# Tracing mutations in a minibinder against a DUF892 family protein

The target was a DUF892 family protein from Burkholderiales, or possibly one domain of it: MGVLGQMYRLLTVAGAHEADKASDRRPLQLRLNDARRELDIALDAGRTDTAHLRLMVQEMERTFELRNTHARLLEGQDQEDAAMEIYETNVTDMFAGSVPYERLLQIYTHKKATKEAQRVARACLAHAAVDLDAATRALCLSTLQIPNEIDPE

The starting design was a 71-residue minibinder: MEKSGSEMLQEGADALKELLRAGKADLSDVLFFLKHYKEQLAKLFPEEAEIINKNFERYEKELKEIAEANQ

Structure prediction before any mutation:
Amino acid sequence: MGVLGQMYRLLTVAGAHEADKASDRRPLQLRLNDARRELDIALDAGRTDTAHLRLMVQEMERTFELRNTHARLLEGQDQEDAAMEIYETNVTDMFAGSVPYERLLQIYTHKKATKEAQRVARACLAHAAVDLDAATRALCLSTLQIPNEIDPE
Amino acid sequence: MEKSGSEMLQEGADALKELLRAGKADLSDVLFFLKHYKEQLAKLFPEEAEIINKNFERYEKELKEIAEANQ
Repeated sequence: MGVLGQMYRLLTVAGAHEADKASDRRPLQLRLNDARRELDIALDAGRTDTAHLRLMVQEMERTFELRNTHARLLEGQDQEDAAMEIYETNVTDMFAGSVPYERLLQIYTHKKATKEAQRVARACLAHAAVDLDAATRALCLSTLQIPNEIDPE
Repeated sequence: MEKSGSEMLQEGADALKELLRAGKADLSDVLFFLKHYKEQLAKLFPEEAEIINKNFERYEKELKEIAEANQ
């Protein structure tokens, strides 16, 4: 594990440990959406004790951004497999932005891993609560049209 | 014997400089990653926090200079 991996490990140790302690094992995006909703409700009710909710939201947003940034840096180091693991973690956590899906689609397509590319394309279309750009949407749809070989089991 | 927080920050900064010099990373990603790393190091090594923050400011300037030189 190189220096960037050591840096990332230090950045994420508290977050992973805290998630286990909370026993909330839902995808991170769903937890973030709930925290954002709770913050919105508190603000609408005129509450002034919202700092903890703001910190929770910020920490979850930072977690996604750190993962995507680390994965991009790993791609720069030609550590494609390590980058893919991180992007896949963001897919599993239902990240509502295009980066992990777009990157994995390009990687799996280049590798001719059509089944994995199609899985990621479906996840992207299902989890895109974010304004998905037209190019990424088109890439997802075209990926899903690729014929698969019929397994003769 | 063990690495200090300041030494760990320097190693991280050096690794990020290499990526940036090679044109293999964006300045924004590099600065974001280093900033969060120095924040964690300052928490883990509170006795070094002032030096860590001062060195980060120097590394930030050096990284920006590398990015400008690549244009």

The site lay on the target's helices. Target residues Val3, Leu4, Met7, Tyr8, Leu10, Leu11, Leu66 and Leu73 made it largely hydrophobic, with polar groups supplied by Arg62, Glu65, Thr69, His70, Arg72 and Gln77.

The binder faced this surface with its first two helices and the loop between them. Helix 1 presented Ala15, Leu16 and Leu19. On helix 2, Phe33 nestled among residues from both stretches of the site, flanked by Phe32, His36 and Tyr37, while Asp29 formed a salt bridge with target Arg72.

Nothing here was measured: every structure and outcome is a computed prediction. In each round, a script made one mutation in the template, meaning the best design so far, and the result was compared with that template.

## Round 1: K24R

Relative to the template, K24R made the predicted interaction with the target neither stronger nor weaker. Binder Lys24, in the loop, had rested against target Gly76. Arginine kept that contact and added a hydrogen bond to the Gly76 backbone and a salt bridge with target Asp78. Such bonds at the edge of an interface compete with water, which may be why they brought no gain. Lysine stayed.

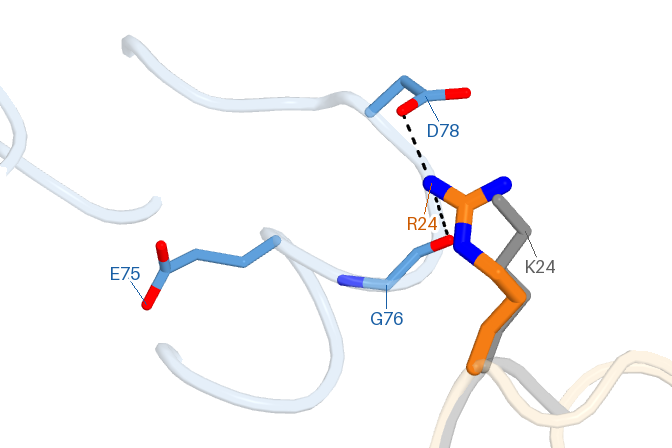
Close-up of K24R with target Glu75, Gly76 and Asp78, showing the old side chain in gray, the new one in orange and the target's residues in blue. These views use one predicted model apiece and draw its polar contacts as dashes; some don't hold up in repeat predictions, and the text doesn't count them.

## Round 2: A15S

A15S left the design an equally good binder in the prediction. Binder Ala15, on helix 1, lay against target Val3, and serine did the same without its hydroxyl finding a partner on the target. Elsewhere, binder Lys24 picked up a salt bridge with target Asp78. Exchanging one small side chain for another apparently mattered little, and alanine was retained.

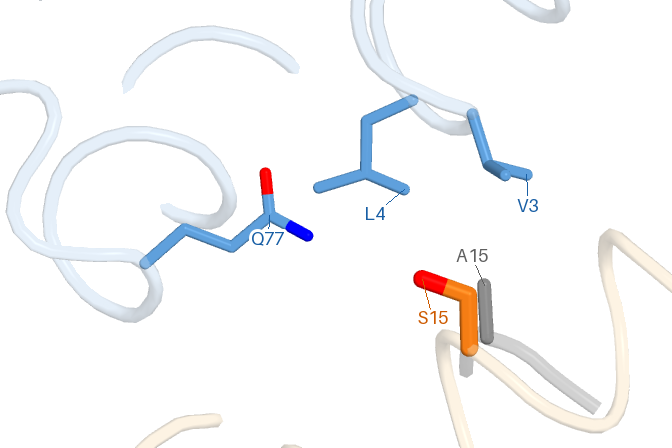
Close-up of A15S with target Val3, Leu4 and Gln77.

## Round 3: K61R

K61R appeared to be neutral for computed binding. Binder position 61 sat on helix 3, where neither lysine nor arginine made lasting contact with the target. The swap also preserved the positive charge, so there was little reason for a difference. The template was unchanged.

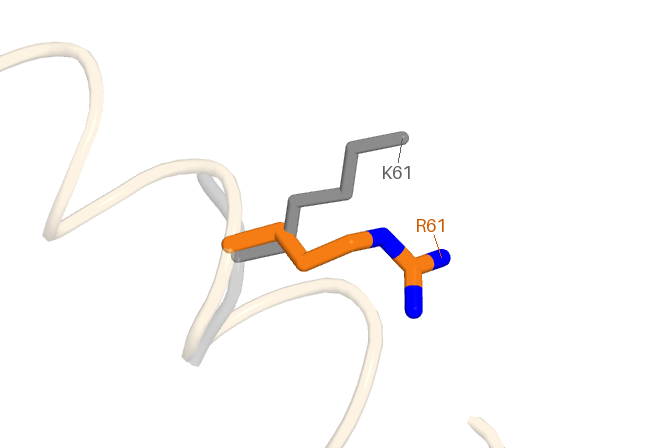
Close-up of K61R, with no target residue near enough to be drawn.

## Round 4: E11Q

With E11Q, the modelled interaction was about as strong as the template's. Binder Glu11, on helix 1, only grazed target Val3, as did glutamine. Removing the charge while keeping the shape had no evident effect, suggesting that this charge contributed little at the interface. The mutation was set aside.

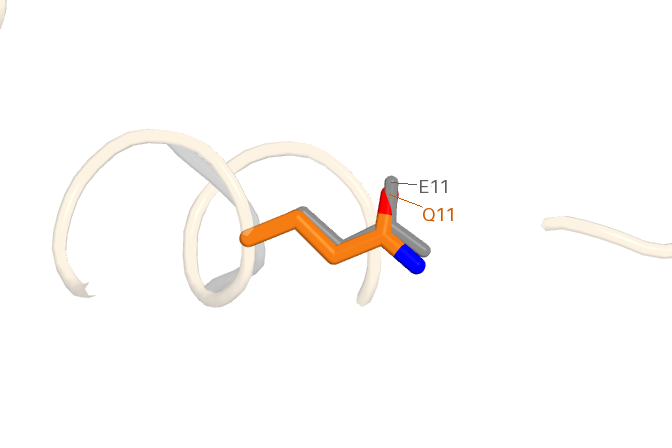
Close-up of E11Q, with no target residue within drawing range.

## Round 5: Q40G

Q40G gave a binder predicted to be as good as the template. Binder Gln40, on helix 2, had leaned on target Leu10 and Leu11, whereas glycine merely brushed Leu10. Since a whole side chain could go without a clear cost, its contacts were probably worth little. Glutamine remained.

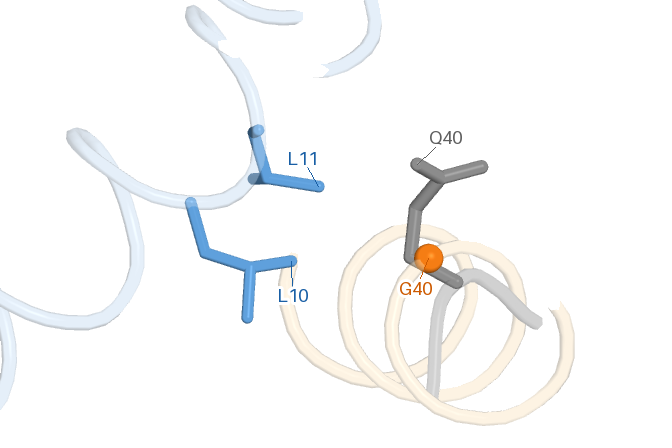
Close-up of Q40G with target Leu10 and Leu11.

## Round 6: V30F

In the calculations, V30F appeared to compromise binding severely. Binder Val30, on helix 2, had only a glancing contact with target Leu73. With phenylalanine there, the complex could not be modelled reliably, so no new contacts could be read. The ring may have crowded the interface or the binder's own helices: a residue that hardly meets the target can still have little room around it. The mutation was discarded.

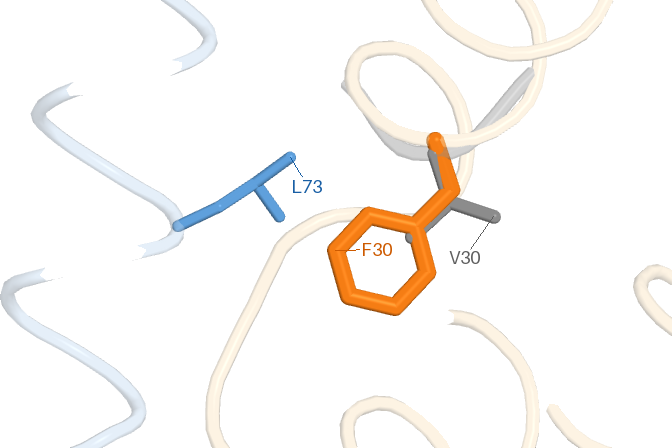
Close-up of V30F with target Leu73.

## Round 7: H36Q

Relative to the template, H36Q strengthened the predicted interaction. Binder His36, on helix 2, had rested against target Arg62. Glutamine hydrogen-bonded to that arginine and also reached target Leu11 and Leu66. Its flexible side chain plausibly suited this mixed surface, laying methylene groups against the leucines while its amide oxygen accepted a hydrogen bond.

The salt bridge between binder Lys24 and target Asp78 also appeared, but it had brought no evident benefit in round 2. The H36Q design became the template.

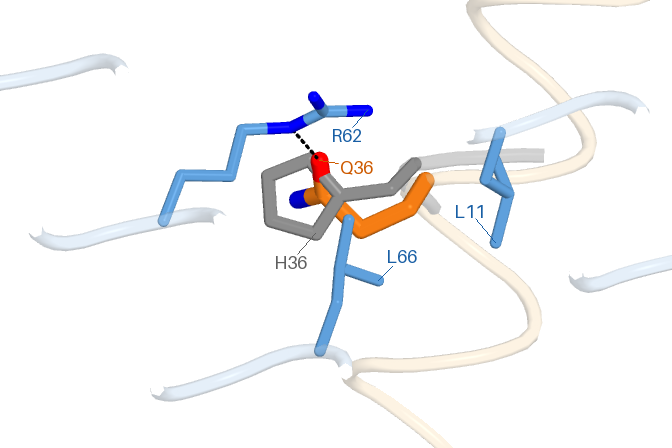
Close-up of H36Q with target Leu11, Arg62 and Leu66.

## Round 8: A15E

A15E made the design a stronger binder in the prediction. Where binder Ala15 had touched only target Val3, glutamate lay against both Val3 and Leu4 and hydrogen-bonded to target Gln77. Length probably mattered, since the short serine had reached neither of the new partners.

Meanwhile, binder Leu16 lost its contact with target Leu4, and the Lys24 salt bridge disappeared. The gains evidently outweighed these losses, and A15E joined H36Q in the template.

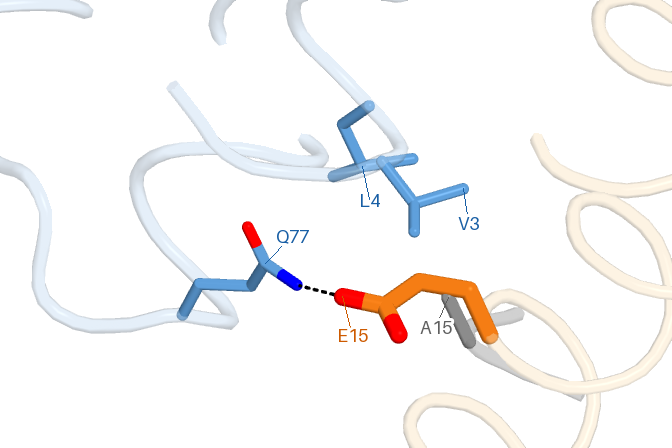
Close-up of A15E with target Val3, Leu4 and Gln77.

## Round 9: E2G

E2G appeared to have no effect on modelled binding. Binder position 2, in the loop at the start of the chain, did not engage the target as either glutamate or glycine. The salt bridge from binder Lys24 to target Asp78 returned, again without benefit. Glutamate was kept.

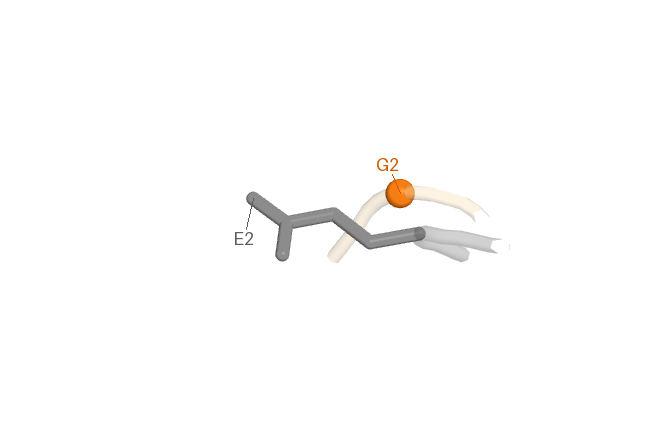
Close-up of E2G, with no target residue close enough to show.

## Round 10: N53R

N53R neither strengthened nor weakened the computed interaction. Binder Asn53 lay on helix 3 without a persistent target contact, and even the longer, positively charged arginine found none. As in round 3, a change to this helix did not reach the site, and it was not adopted.

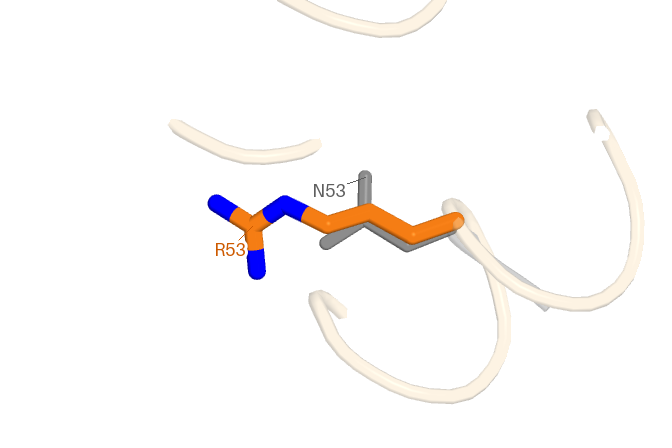
Close-up of N53R, with no target residue near enough to appear.

## Round 11: L63M

L63M yielded a binder expected to match the template. Both hydrophobic side chains stayed clear of the target at this helix 3 position. Elsewhere, binder Leu16 regained target Leu4 and binder Lys24 paired with target Asp78. Contacts that come and go with distant mutations may reflect small variations between models more than real gains. Leucine stayed.

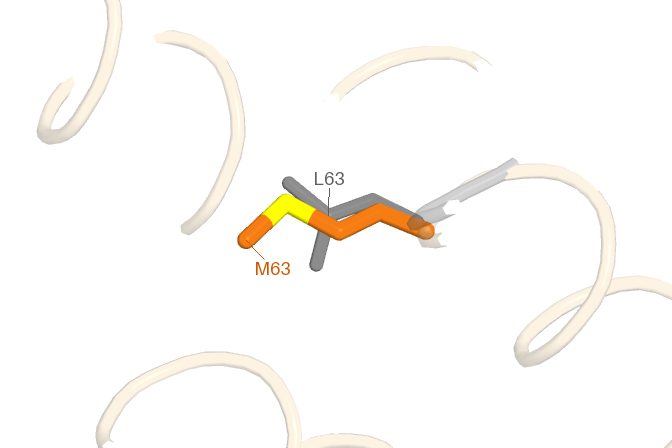
Close-up of L63M, with no target residue in range to be drawn.

## Round 12: F32Y

F32Y seemed neutral for predicted binding. Binder Phe32, on helix 2, covered target Glu65, Leu66 and Thr69, and tyrosine covered the same patch. The aromatic ring was preserved, and the added hydroxyl was apparently tolerated without making a new bond to the target. The template kept phenylalanine.

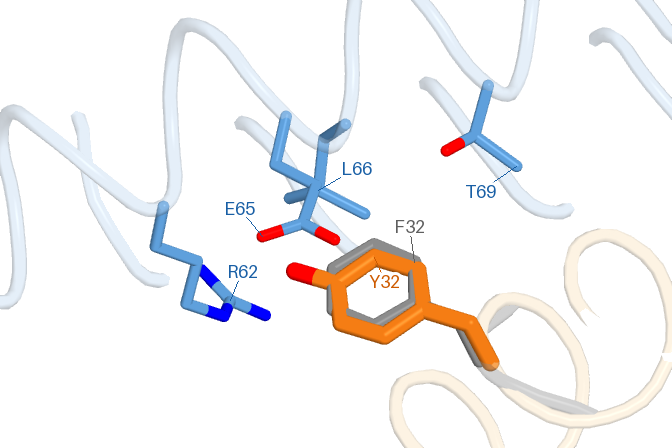
Close-up of F32Y with target Arg62, Glu65, Leu66 and Thr69.

## Round 13: F32N

Compared with the template, F32N weakened the modelled interaction. Asparagine hydrogen-bonded to target Glu65 but gave up the ring's packing against Glu65, Leu66 and Thr69. Binder Gln40 also gained a contact with target Leu11, which did not rescue the design. A small polar group was probably poor compensation for a broad nonpolar face, and the mutation was dropped.

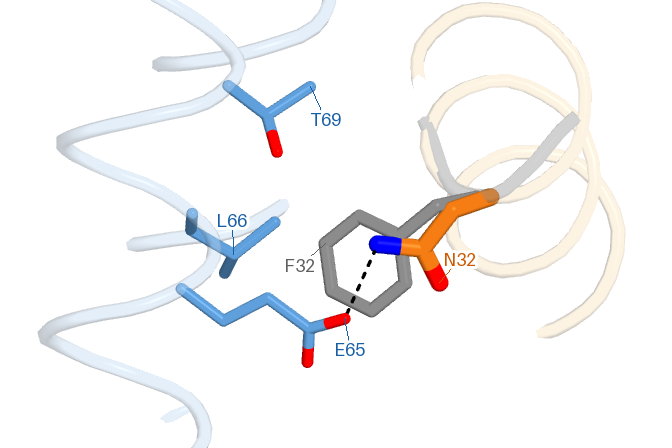
Close-up of F32N with target Glu65, Leu66 and Thr69.

## Round 14: K24R

K24R, now made alongside H36Q and A15E, left the design an equally good binder by prediction. As in round 1, binder Arg24 kept the contact with target Gly76, hydrogen-bonded to its backbone and formed a salt bridge with target Asp78. The same result in a different background supported the view that these bonds were worth little. Lysine again remained.

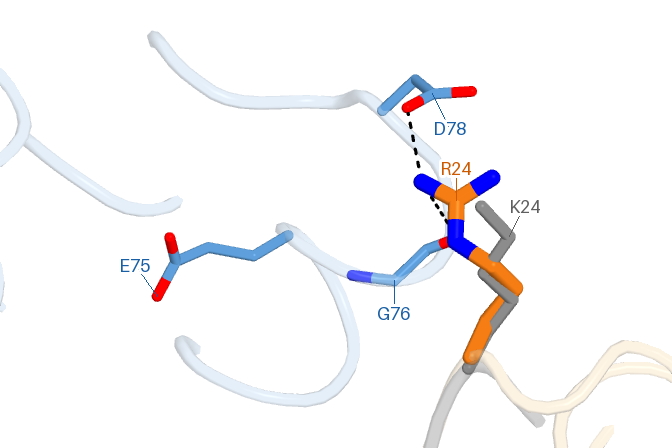
Close-up of K24R with target Glu75, Gly76 and Asp78.

## Round 15: E15D

E15D appeared to reduce computed binding. Aspartate, one methylene shorter than binder Glu15, kept the contact with target Val3 and the hydrogen bond to target Gln77 but no longer reached target Leu4. The salt bridge between binder Lys24 and target Asp78 reappeared without offsetting the loss.

The charge and the hydrogen bond were thus not enough to match glutamate. Of the residues tried here, only glutamate touched Leu4, which suggested that its reach was important. It was retained.

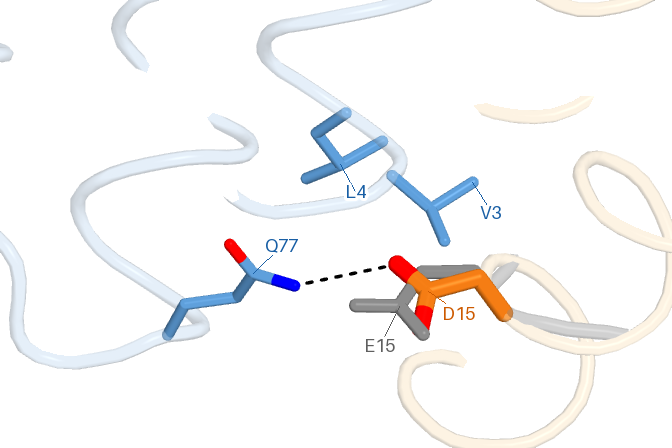
Close-up of E15D with target Val3, Leu4 and Gln77.

## Round 16: Y37R

Y37R made the predicted interaction far weaker than the template's. Binder Tyr37, on helix 2, had lain against target Met7 and Leu10. The arginine variant produced no trustworthy bound arrangement, so its contacts were uncertain. A likely explanation was that it removed an aromatic surface and put a charge against a hydrophobic patch, where shedding water is costly. Tyrosine stayed.

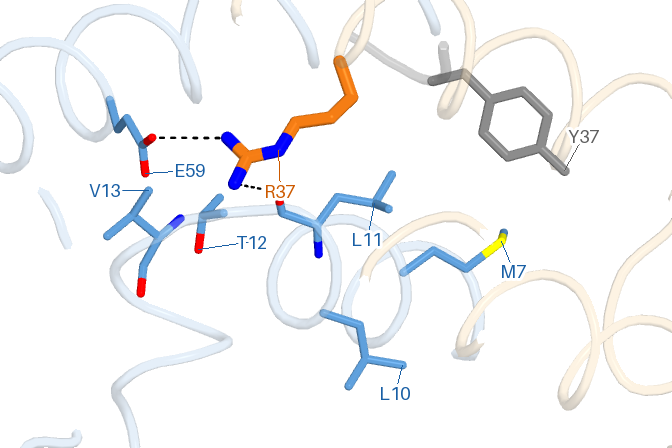
Close-up of Y37R with target Met7, Leu10, Leu11, Thr12, Val13 and Glu59.

## Round 17: F32M

F32M left the design a weaker binder in the prediction. Methionine met the same target residues as binder Phe32, namely Glu65, Leu66 and Thr69, so the contacts alone did not explain the decline. Since tyrosine was tolerated while asparagine and methionine were not, the position probably favored a flat, rigid ring. The mutation was not carried forward.

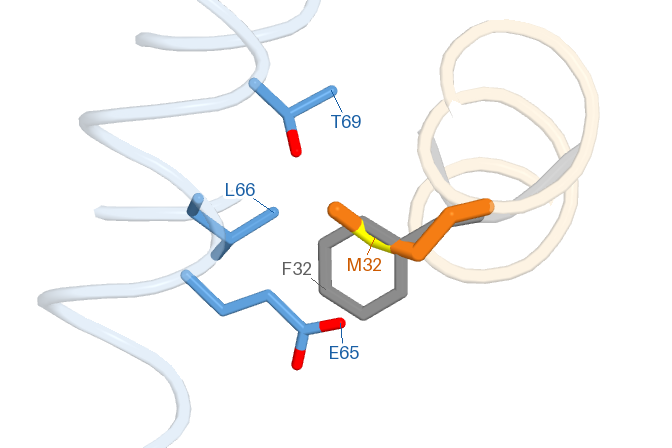
Close-up of F32M with target Glu65, Leu66 and Thr69.

## The final design

The best design overall was the template from round 8, carrying H36Q and A15E: MEKSGSEMLQEGADELKELLRAGKADLSDVLFFLKQYKEQLAKLFPEEAEIINKNFERYEKELKEIAEANQ

It was predicted to bind far better than the starting design, and its interface was modelled with confidence.

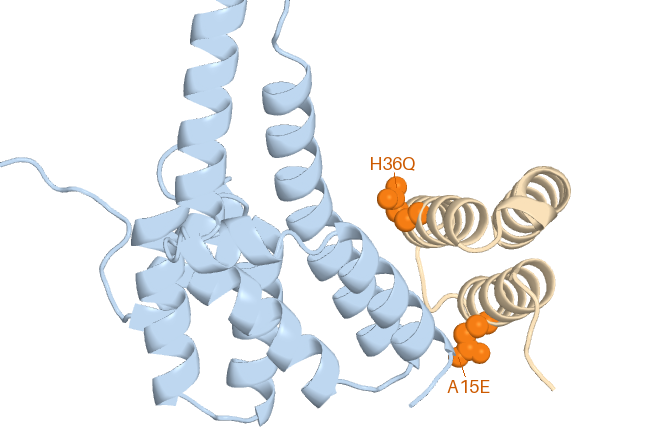
The whole final complex, with the target in pale blue, the binder in pale orange and the side chains that differ from the start as orange spheres.

## What this target wants from a binder

The predictions favored an aromatic center on binder helix 2. Position 32 did best with phenylalanine or tyrosine over target Glu65, Leu66 and Thr69, and Tyr37 suited target Met7 and Leu10. Binder Phe33 had the most extensive contacts, though it was never mutated. Also untested were binder Leu16 and Leu19 against target Leu73, binder Leu41 and Leu44 against target Leu10, and the salt bridge from binder Asp29 to target Arg72.

Around that center, the models favored side chains long enough to lie on a hydrophobic surface while hydrogen-bonding through their tips. Binder Gln36 linked target Leu11 and Leu66 with Arg62, and binder Glu15 linked target Val3 and Leu4 with Gln77.

The changes tried at binder positions 2, 11, 24 and 40 and on helix 3 made little predicted difference, even when they added polar bonds. The predictions argued against a bulky ring at position 30, losing the ring at 32, shortening the glutamate at 15, and placing arginine at 37.